# Side-chain substitutions in a minibinder against a YolD-like protein

The target is a YolD-like family protein from Niallia.

Target sequence: MIKDRGTKKWTSIMLPELVEELRDAIYEEEYRTDKPIIDEYQQAEFDSLIDYAMEYNYPVEFTTWHDGYVSVAVGHVHYVDAVGKNFRIKLLDKYESLDRVYMSDVIDVKVIEPN

Starting binder sequence: QSLADLSDEELIELVAAAFARGFINFLFKRKFRHALIERGDEADDPEAFVRRIFEVYEQRYGGPEHRRRRLRRFLENLLETLRAYRAARRRQQ

Co-folded model of the target and the binder:
Amino acid sequence: MIKDRGTKKWTSIMLPELVEELRDAIYEEEYRTDKPIIDEYQQAEFDSLIDYAMEYNYPVEFTTWHDGYVSVAVGHVHYVDAVGKNFRIKLLDKYESLDRVYMSDVIDVKVIEPN
Amino acid sequence: QSLADLSDEELIELVAAAFARGFINFLFKRKFRHALIERGDEADDPEAFVRRIFEVYEQRYGGPEHRRRRLRRFLENLLETLRAYRAARRRQQ
């Protein structure tokens, strides 16, 4: 048997920097949502915004839904994988983290323009 | 008092436990990603370091399939980032 159950060890290593995030995560887990319905007009708007952002190399803010969870990813789209149905993005963090945003998961799109 | 103060095994355990409990939001994933990239960059075998997280999850916790898929997606992106980050640093040297 594992000496430390995940629950007990998790709470024992409660870092102050994570307390607020933990409260938010517990709230999100209790109130997992159904997937929003994105109609054809909203999808067309998203596609136009993404095309625009790629043309001018502006960052895109994606709001996604997967398995009841909403997430946000902000970055530059550097590749559109039409076969895998995802966008390959480079996040704006200091590591230029790579992420995949699946087209079917997208529930909102915003372009981040300079001024 | 920060993630940087944890040992590698403590960080691995914390991440596995968080995914097993479903305590994963955008801010947790970002903080975990950054700490894990720094540790994986220092590791002799970065792929083994990332794989260890999933092994600890499976060995010590487990969980519903949707949480397992969430961890798998996270680790795949983490490993791809780590490979690119290390490659970029080698080109600058």

All structures and binding changes described here are computational predictions rather than experimental observations.

## Step 1: Phe23→Arg

The binder with Phe23→Arg is predicted to bind less avidly than the parent, meaning the best design so far (here, the starting one). Phe23 sits in a binder loop and nestles against the target's Trp10, Leu22 and Ile26. The arginine variant cannot be placed reliably, but a charged group is probably a poor match for this hydrophobic patch. Phe23 stays.

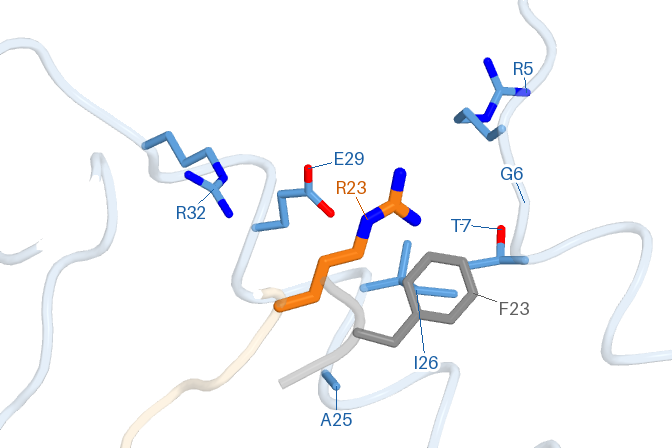
Phe23→Arg near target Ala25, Ile26 and Glu29, with the old side chain gray, the new one orange and target residues blue. Each close-up shows one of several predicted models, with close polar atoms joined by dashes; only those that persist from model to model count as bonds in the text.

## Step 2: Ser2→Tyr

Ser2→Tyr reduces predicted target engagement relative to the parent. Ser2, in the binder's N-terminal loop, only grazes target Leu15 and Glu17. A large ring may be hard to accommodate here, but the variant has no dependable bound model, so contacts cannot settle the cause. The serine is kept.

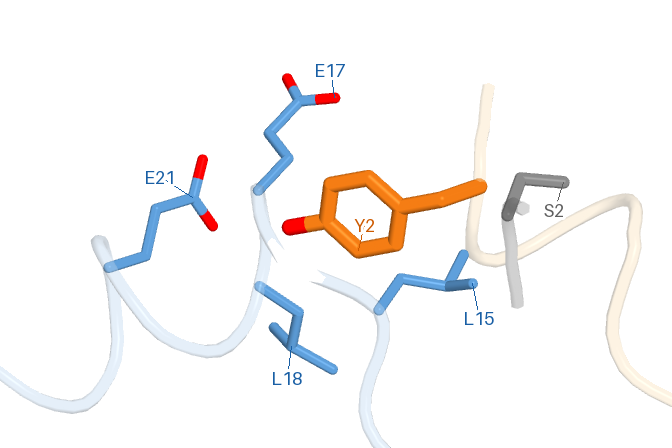
Ser2→Tyr beside target Leu15, Glu17, Leu18 and Glu21.

## Step 3: Leu3→Asn

The expected effect of Leu3→Asn on affinity is detrimental. In the same binder loop, Leu3 rests against target Leu15 and makes a backbone hydrogen bond to target Glu17. Where the asparagine would sit is uncertain, though a polar amide plausibly makes a poor replacement in a leucine-to-leucine contact. The parent is unchanged.

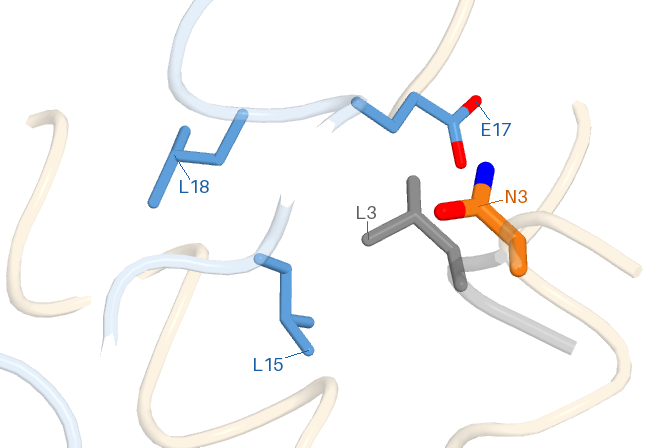
Leu3→Asn with target Leu15, Glu17 and Leu18.

## Step 4: Lys31→Tyr

The Lys31→Tyr variant's predicted affinity for the target decreases. Lys31, on binder helix 2, forms a salt bridge with target Glu21. Tyrosine cannot supply the positive charge, which may explain the loss, although the variant's binding geometry is unresolved. Lys31 is retained.

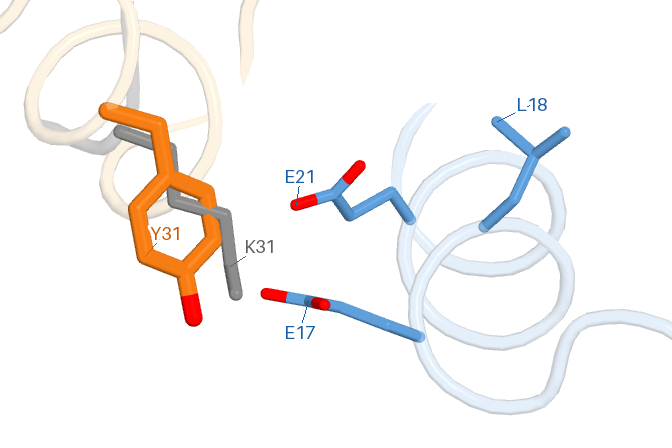
Lys31→Tyr alongside target Glu17, Leu18 and Glu21.

## Step 5: Leu3→Phe

Leu3→Phe is predicted to be unfavorable for binding. Phenylalanine keeps this loop position hydrophobic, yet gives no trustworthy placement on the target. Since asparagine also falls short, the contact with target Leu15 seems to depend on leucine's size and shape as well as its nonpolar character. Leu3 remains.

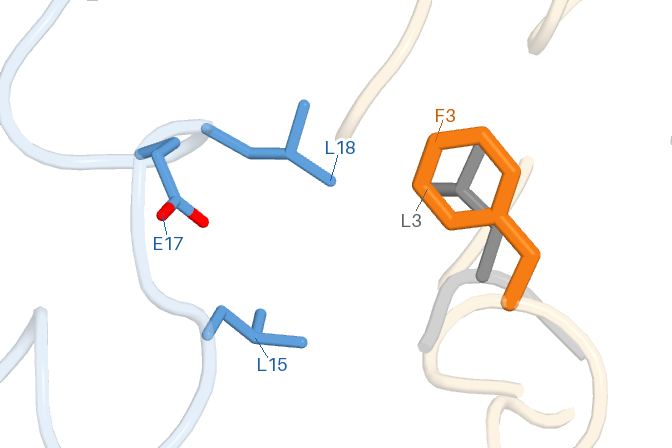
Leu3→Phe with target Leu15, Glu17 and Leu18.

## Step 6: Phe26→Ala

The binder with Phe26→Ala is expected to bind far more avidly than the parent. Phe26, on binder helix 2, only brushes target Val72, and alanine makes no lasting target contact. The gains appear elsewhere: binder Glu13 forms a salt bridge with target Lys9, binder Leu14 meets target Ile13, and binder Asn25 hydrogen-bonds to target Glu21.

A reasonable inference is that the bulky ring contributes little, and removing it lets the surrounding surface seat better. This variant becomes the parent.

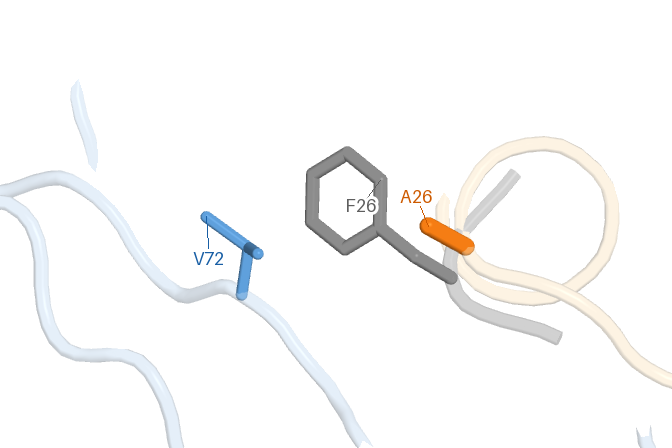
Phe26→Ala shown with target Val72.

## Step 7: Glu80→Asp

Glu80→Asp improves modelled target engagement relative to the parent. On binder helix 4, Glu80 forms salt bridges with target Arg88 and Arg100 and leans on Leu98. Aspartate, one methylene shorter, gives up Arg88 but keeps the others.

A turn away, binder Glu76 gains packing and a salt bridge with target Arg100, plus a hydrogen bond to target Tyr102. Meanwhile, binder Arg21 loses its hydrogen bond to target Thr7, and binder His34 its packing against target Asp93. The shorter acid may let positions 76 and 80 share Arg100, outweighing those losses. Asp80 is carried forward.

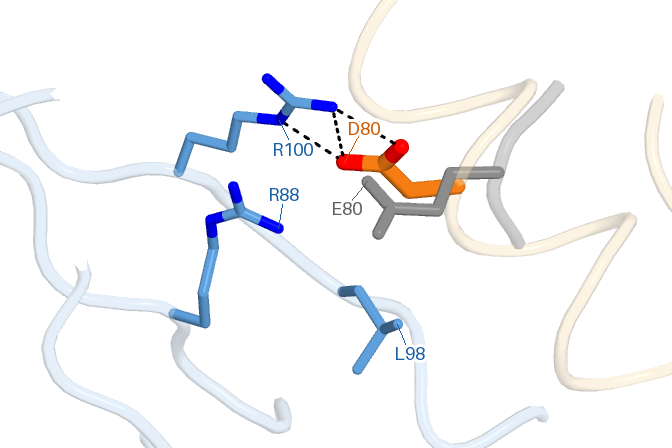
Glu80→Asp among target Arg88, Leu98 and Arg100.

## Step 8: Ser2→Thr

No appreciable effect on affinity is expected from Ser2→Thr. Like serine, threonine only skims target Leu15 and Glu17. This loop position apparently accepts an extra methyl group, whereas the much larger tyrosine fares worse in the starting design. The parent keeps Ser2.

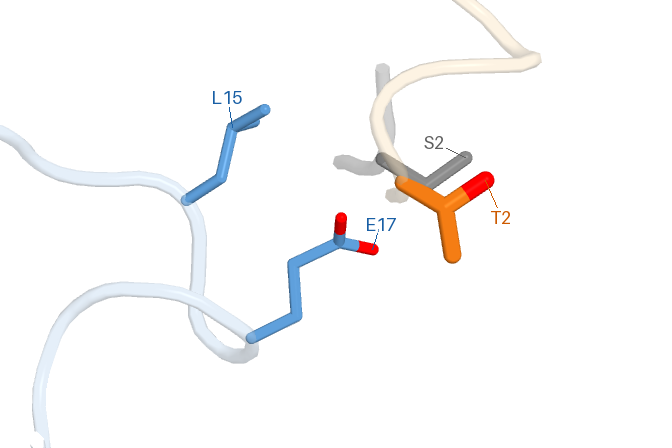
Ser2→Thr beside target Leu15 and Glu17.

## Step 9: Asp80→Ser

The Asp80→Ser variant's computed affinity drops sharply. Binder Asp80 pairs with target Arg100 and lies against Leu98, while the serine variant has no reliable bound arrangement. Both glutamate and aspartate form that salt bridge and serine cannot, so the missing negative charge is the likely cause. Asp80 stays.

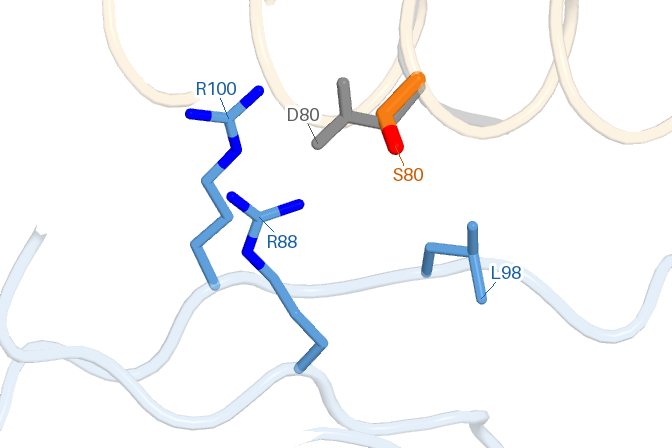
Asp80→Ser, overlaid on the parent's pose, with target Arg88, Leu98 and Arg100.

## Step 10: Thr81→Arg

Thr81→Arg is predicted to be strongly unfavorable for binding. Thr81, on binder helix 4, fits against target Ser97 and hydrogen-bonds to the backbone of Leu98, in a target strand. The arginine's contacts cannot be modelled with confidence. Its long side chain probably crowds a spot where a compact hydroxyl-bearing residue reaches the backbone. The threonine is kept.

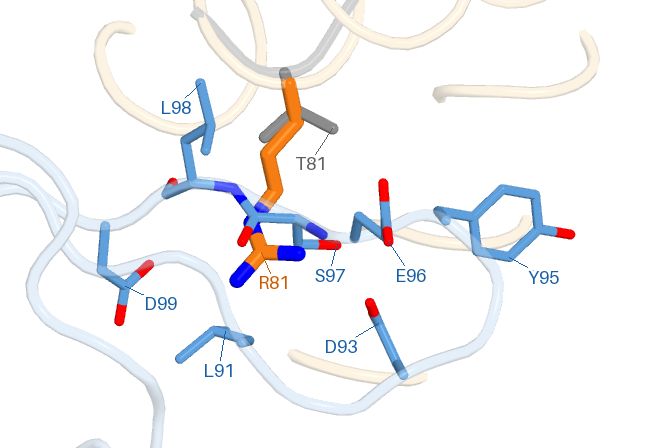
Thr81→Arg, overlaid on the parent's pose, near target Tyr95, Ser97, Leu98 and Asp99.

## Step 11: Tyr85→Arg

The binder with Tyr85→Arg is predicted to bind more avidly than the parent. Farther along binder helix 4, Tyr85 lies against Tyr95 in a target loop. Arginine preserves that packing and adds a hydrogen bond to the Tyr95 backbone, plausibly because its flexible stem can stay alongside the ring while its tip reaches a carbonyl.

Elsewhere, binder Arg21 gains packing with target Thr7, and binder Arg70 loses a salt bridge to target Glu28. Arg85 joins Ala26 and Asp80 in the parent.

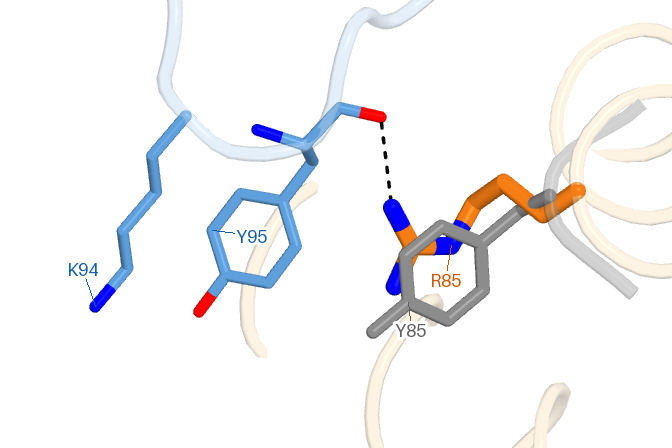
Tyr85→Arg next to target Lys94 and Tyr95.

## Step 12: Ala17→Leu

With Ala17→Leu, predicted target engagement is comparable to the parent's. Ala17, on binder helix 1, hardly reaches target Gly6. Leucine makes fuller contact there, but binder Arg21 loses its packing against target Thr7. The changes may offset each other, or both may matter little. The substitution is not adopted.

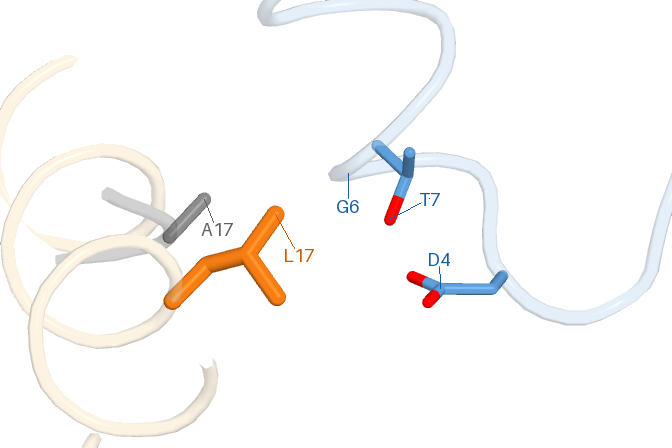
Ala17→Leu near target Asp4, Gly6 and Thr7.

## Step 13: Arg21→Lys

Little effect on affinity is expected from Arg21→Lys. From binder helix 1, Arg21 forms a salt bridge with target Asp4 and both hydrogen-bonds to and rests on target Thr7. Lysine keeps only the Thr7 packing. Those polar interactions seem to add little, perhaps because water competes for them. The parent retains Arg21.

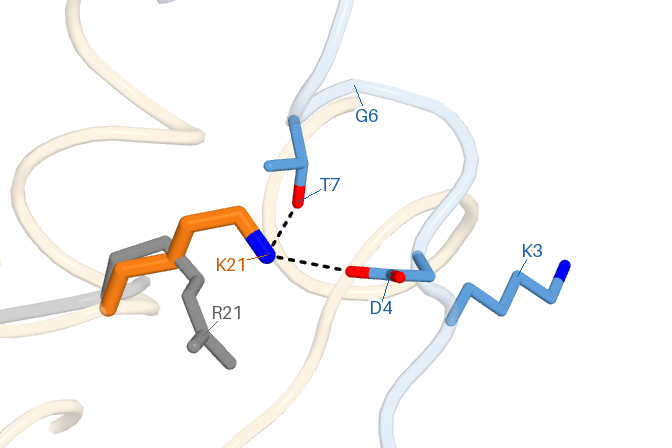
Arg21→Lys with target Lys3, Asp4, Gly6 and Thr7.

## Step 14: Tyr61→His

The Tyr61→His variant's predicted affinity is roughly maintained. Tyr61, on binder helix 3, touches target Gly6, whereas the smaller histidine has no persistent target contact. Binder Arg21 also loses its packing with target Thr7, suggesting that neither contact bears much load. Tyr61 stays.

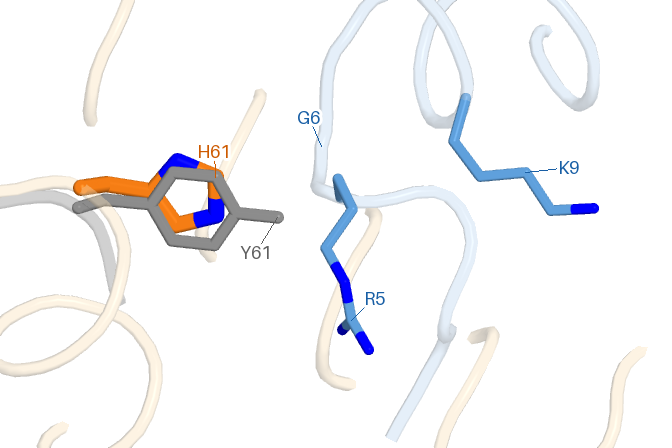
Tyr61→His near target Arg5, Gly6 and Lys9.

## Step 15: Arg21→Tyr

Arg21→Tyr is predicted to be about neutral for binding. Tyrosine gives up the salt bridge to target Asp4, but hydrogen-bonds to the target's Thr7 backbone and lies against Thr7 and Trp10. Binder Lys31 loses its packing with target Leu18. With arginine, lysine and tyrosine ranking alike, this position appears not to need a charge. The parent is unchanged.

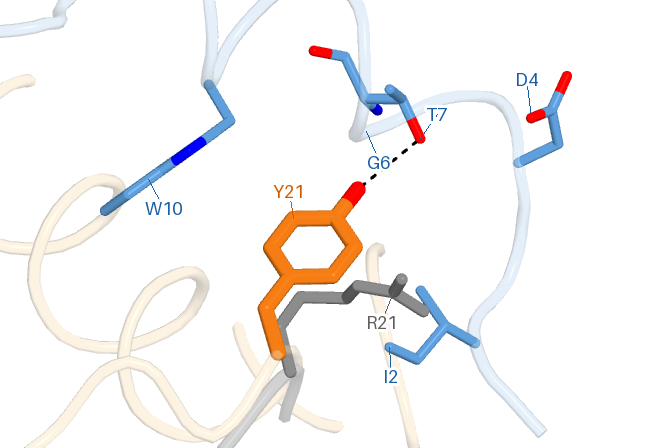
Arg21→Tyr with target Asp4, Thr7 and Trp10.

## Step 16: Arg67→Lys

The binder with Arg67→Lys is expected to bind less avidly than the parent. Arg67, on binder helix 4, presses against target Glu29 and forms a salt bridge with it. Lysine has the same charge but scarcely reaches the glutamate, so arginine's length and broad guanidinium group probably matter. Binder Arg21 also loses its packing with target Thr7, though that happens in neutral variants too. Arg67 is kept.

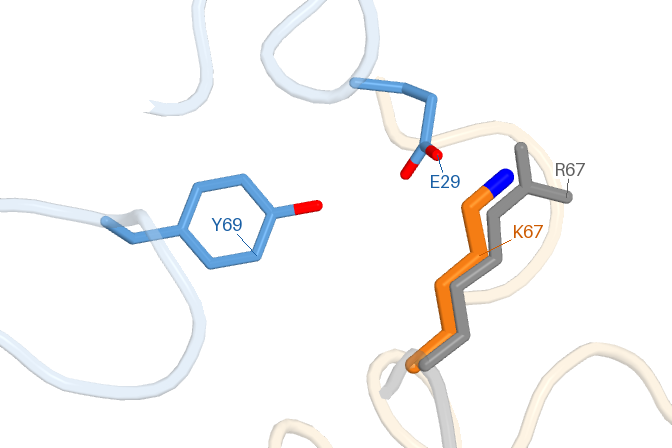
Arg67→Lys beside target Glu29 and Tyr69.

## Step 17: Leu14→Thr

Leu14→Thr leaves modelled target engagement comparable to the parent's. Leu14, on binder helix 1, sits against target Trp10 and Ile13, which threonine only grazes. Binder Arg21's packing with target Thr7 is also lost. In possible compensation, binder Leu3 gains a backbone hydrogen bond to target Glu17, and binder Phe32 meets target Leu18. Leu14 remains.

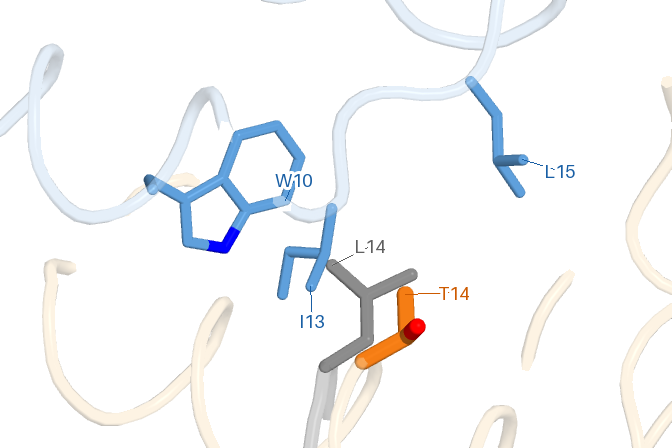
Leu14→Thr near target Trp10, Ile13 and Leu15.

## What this target wants from a binder

The best design of the series carries Phe26→Ala, Glu80→Asp and Tyr85→Arg. Its predicted binding is far better than the starting design's, and its interface is modelled with confidence.

Final binder sequence: QSLADLSDEELIELVAAAFARGFINALFKRKFRHALIERGDEADDPEAFVRRIFEVYEQRYGGPEHRRRRLRRFLENLLDTLRARRAARRRQQ

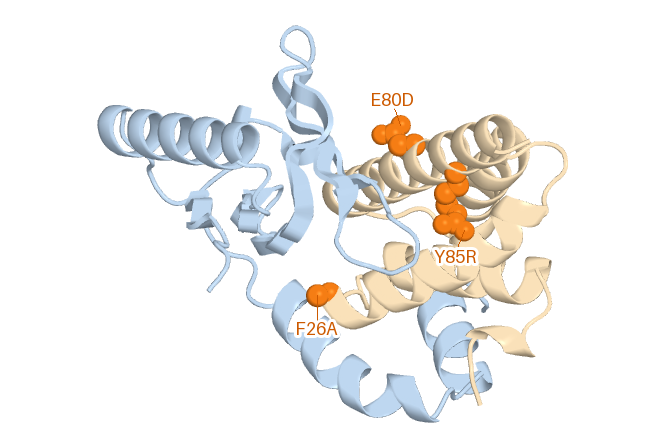
The whole final complex, with the target pale blue, the binder pale orange, and binder Ala26, Asp80 and Arg85 as orange spheres.

Along binder helix 4, the predictions favor polar side chains of particular lengths: arginine at 67 for target Glu29, a short acid at 80 for target Arg100, threonine at 81 for the target's Leu98 backbone, and arginine at 85 for target Tyr95. Binder Arg73, Glu76 and Asn77 extend this surface, while binder Arg33, His34, Ile37 and Glu38 engage the target loop around Tyr95, though none of these is varied here.

Against the target's helices and nearby loop, the predictions favor hydrophobic Phe23 and Leu3 and positively charged Lys31 on the binder, each tested only in the starting design. They also strongly prefer a small alanine to phenylalanine at binder position 26. Binder positions 14, 17, 21 and 61 tolerate the substitutions tried, as position 2 tolerates threonine, without predicted gain.

Above all, the predictions argue against removing the binder's acid at 80, placing a long arginine at 81 or keeping the ring at 26. They also disfavor arginine at 23, tyrosine at 2 or 31, asparagine or phenylalanine at 3, and lysine as a stand-in for Arg67.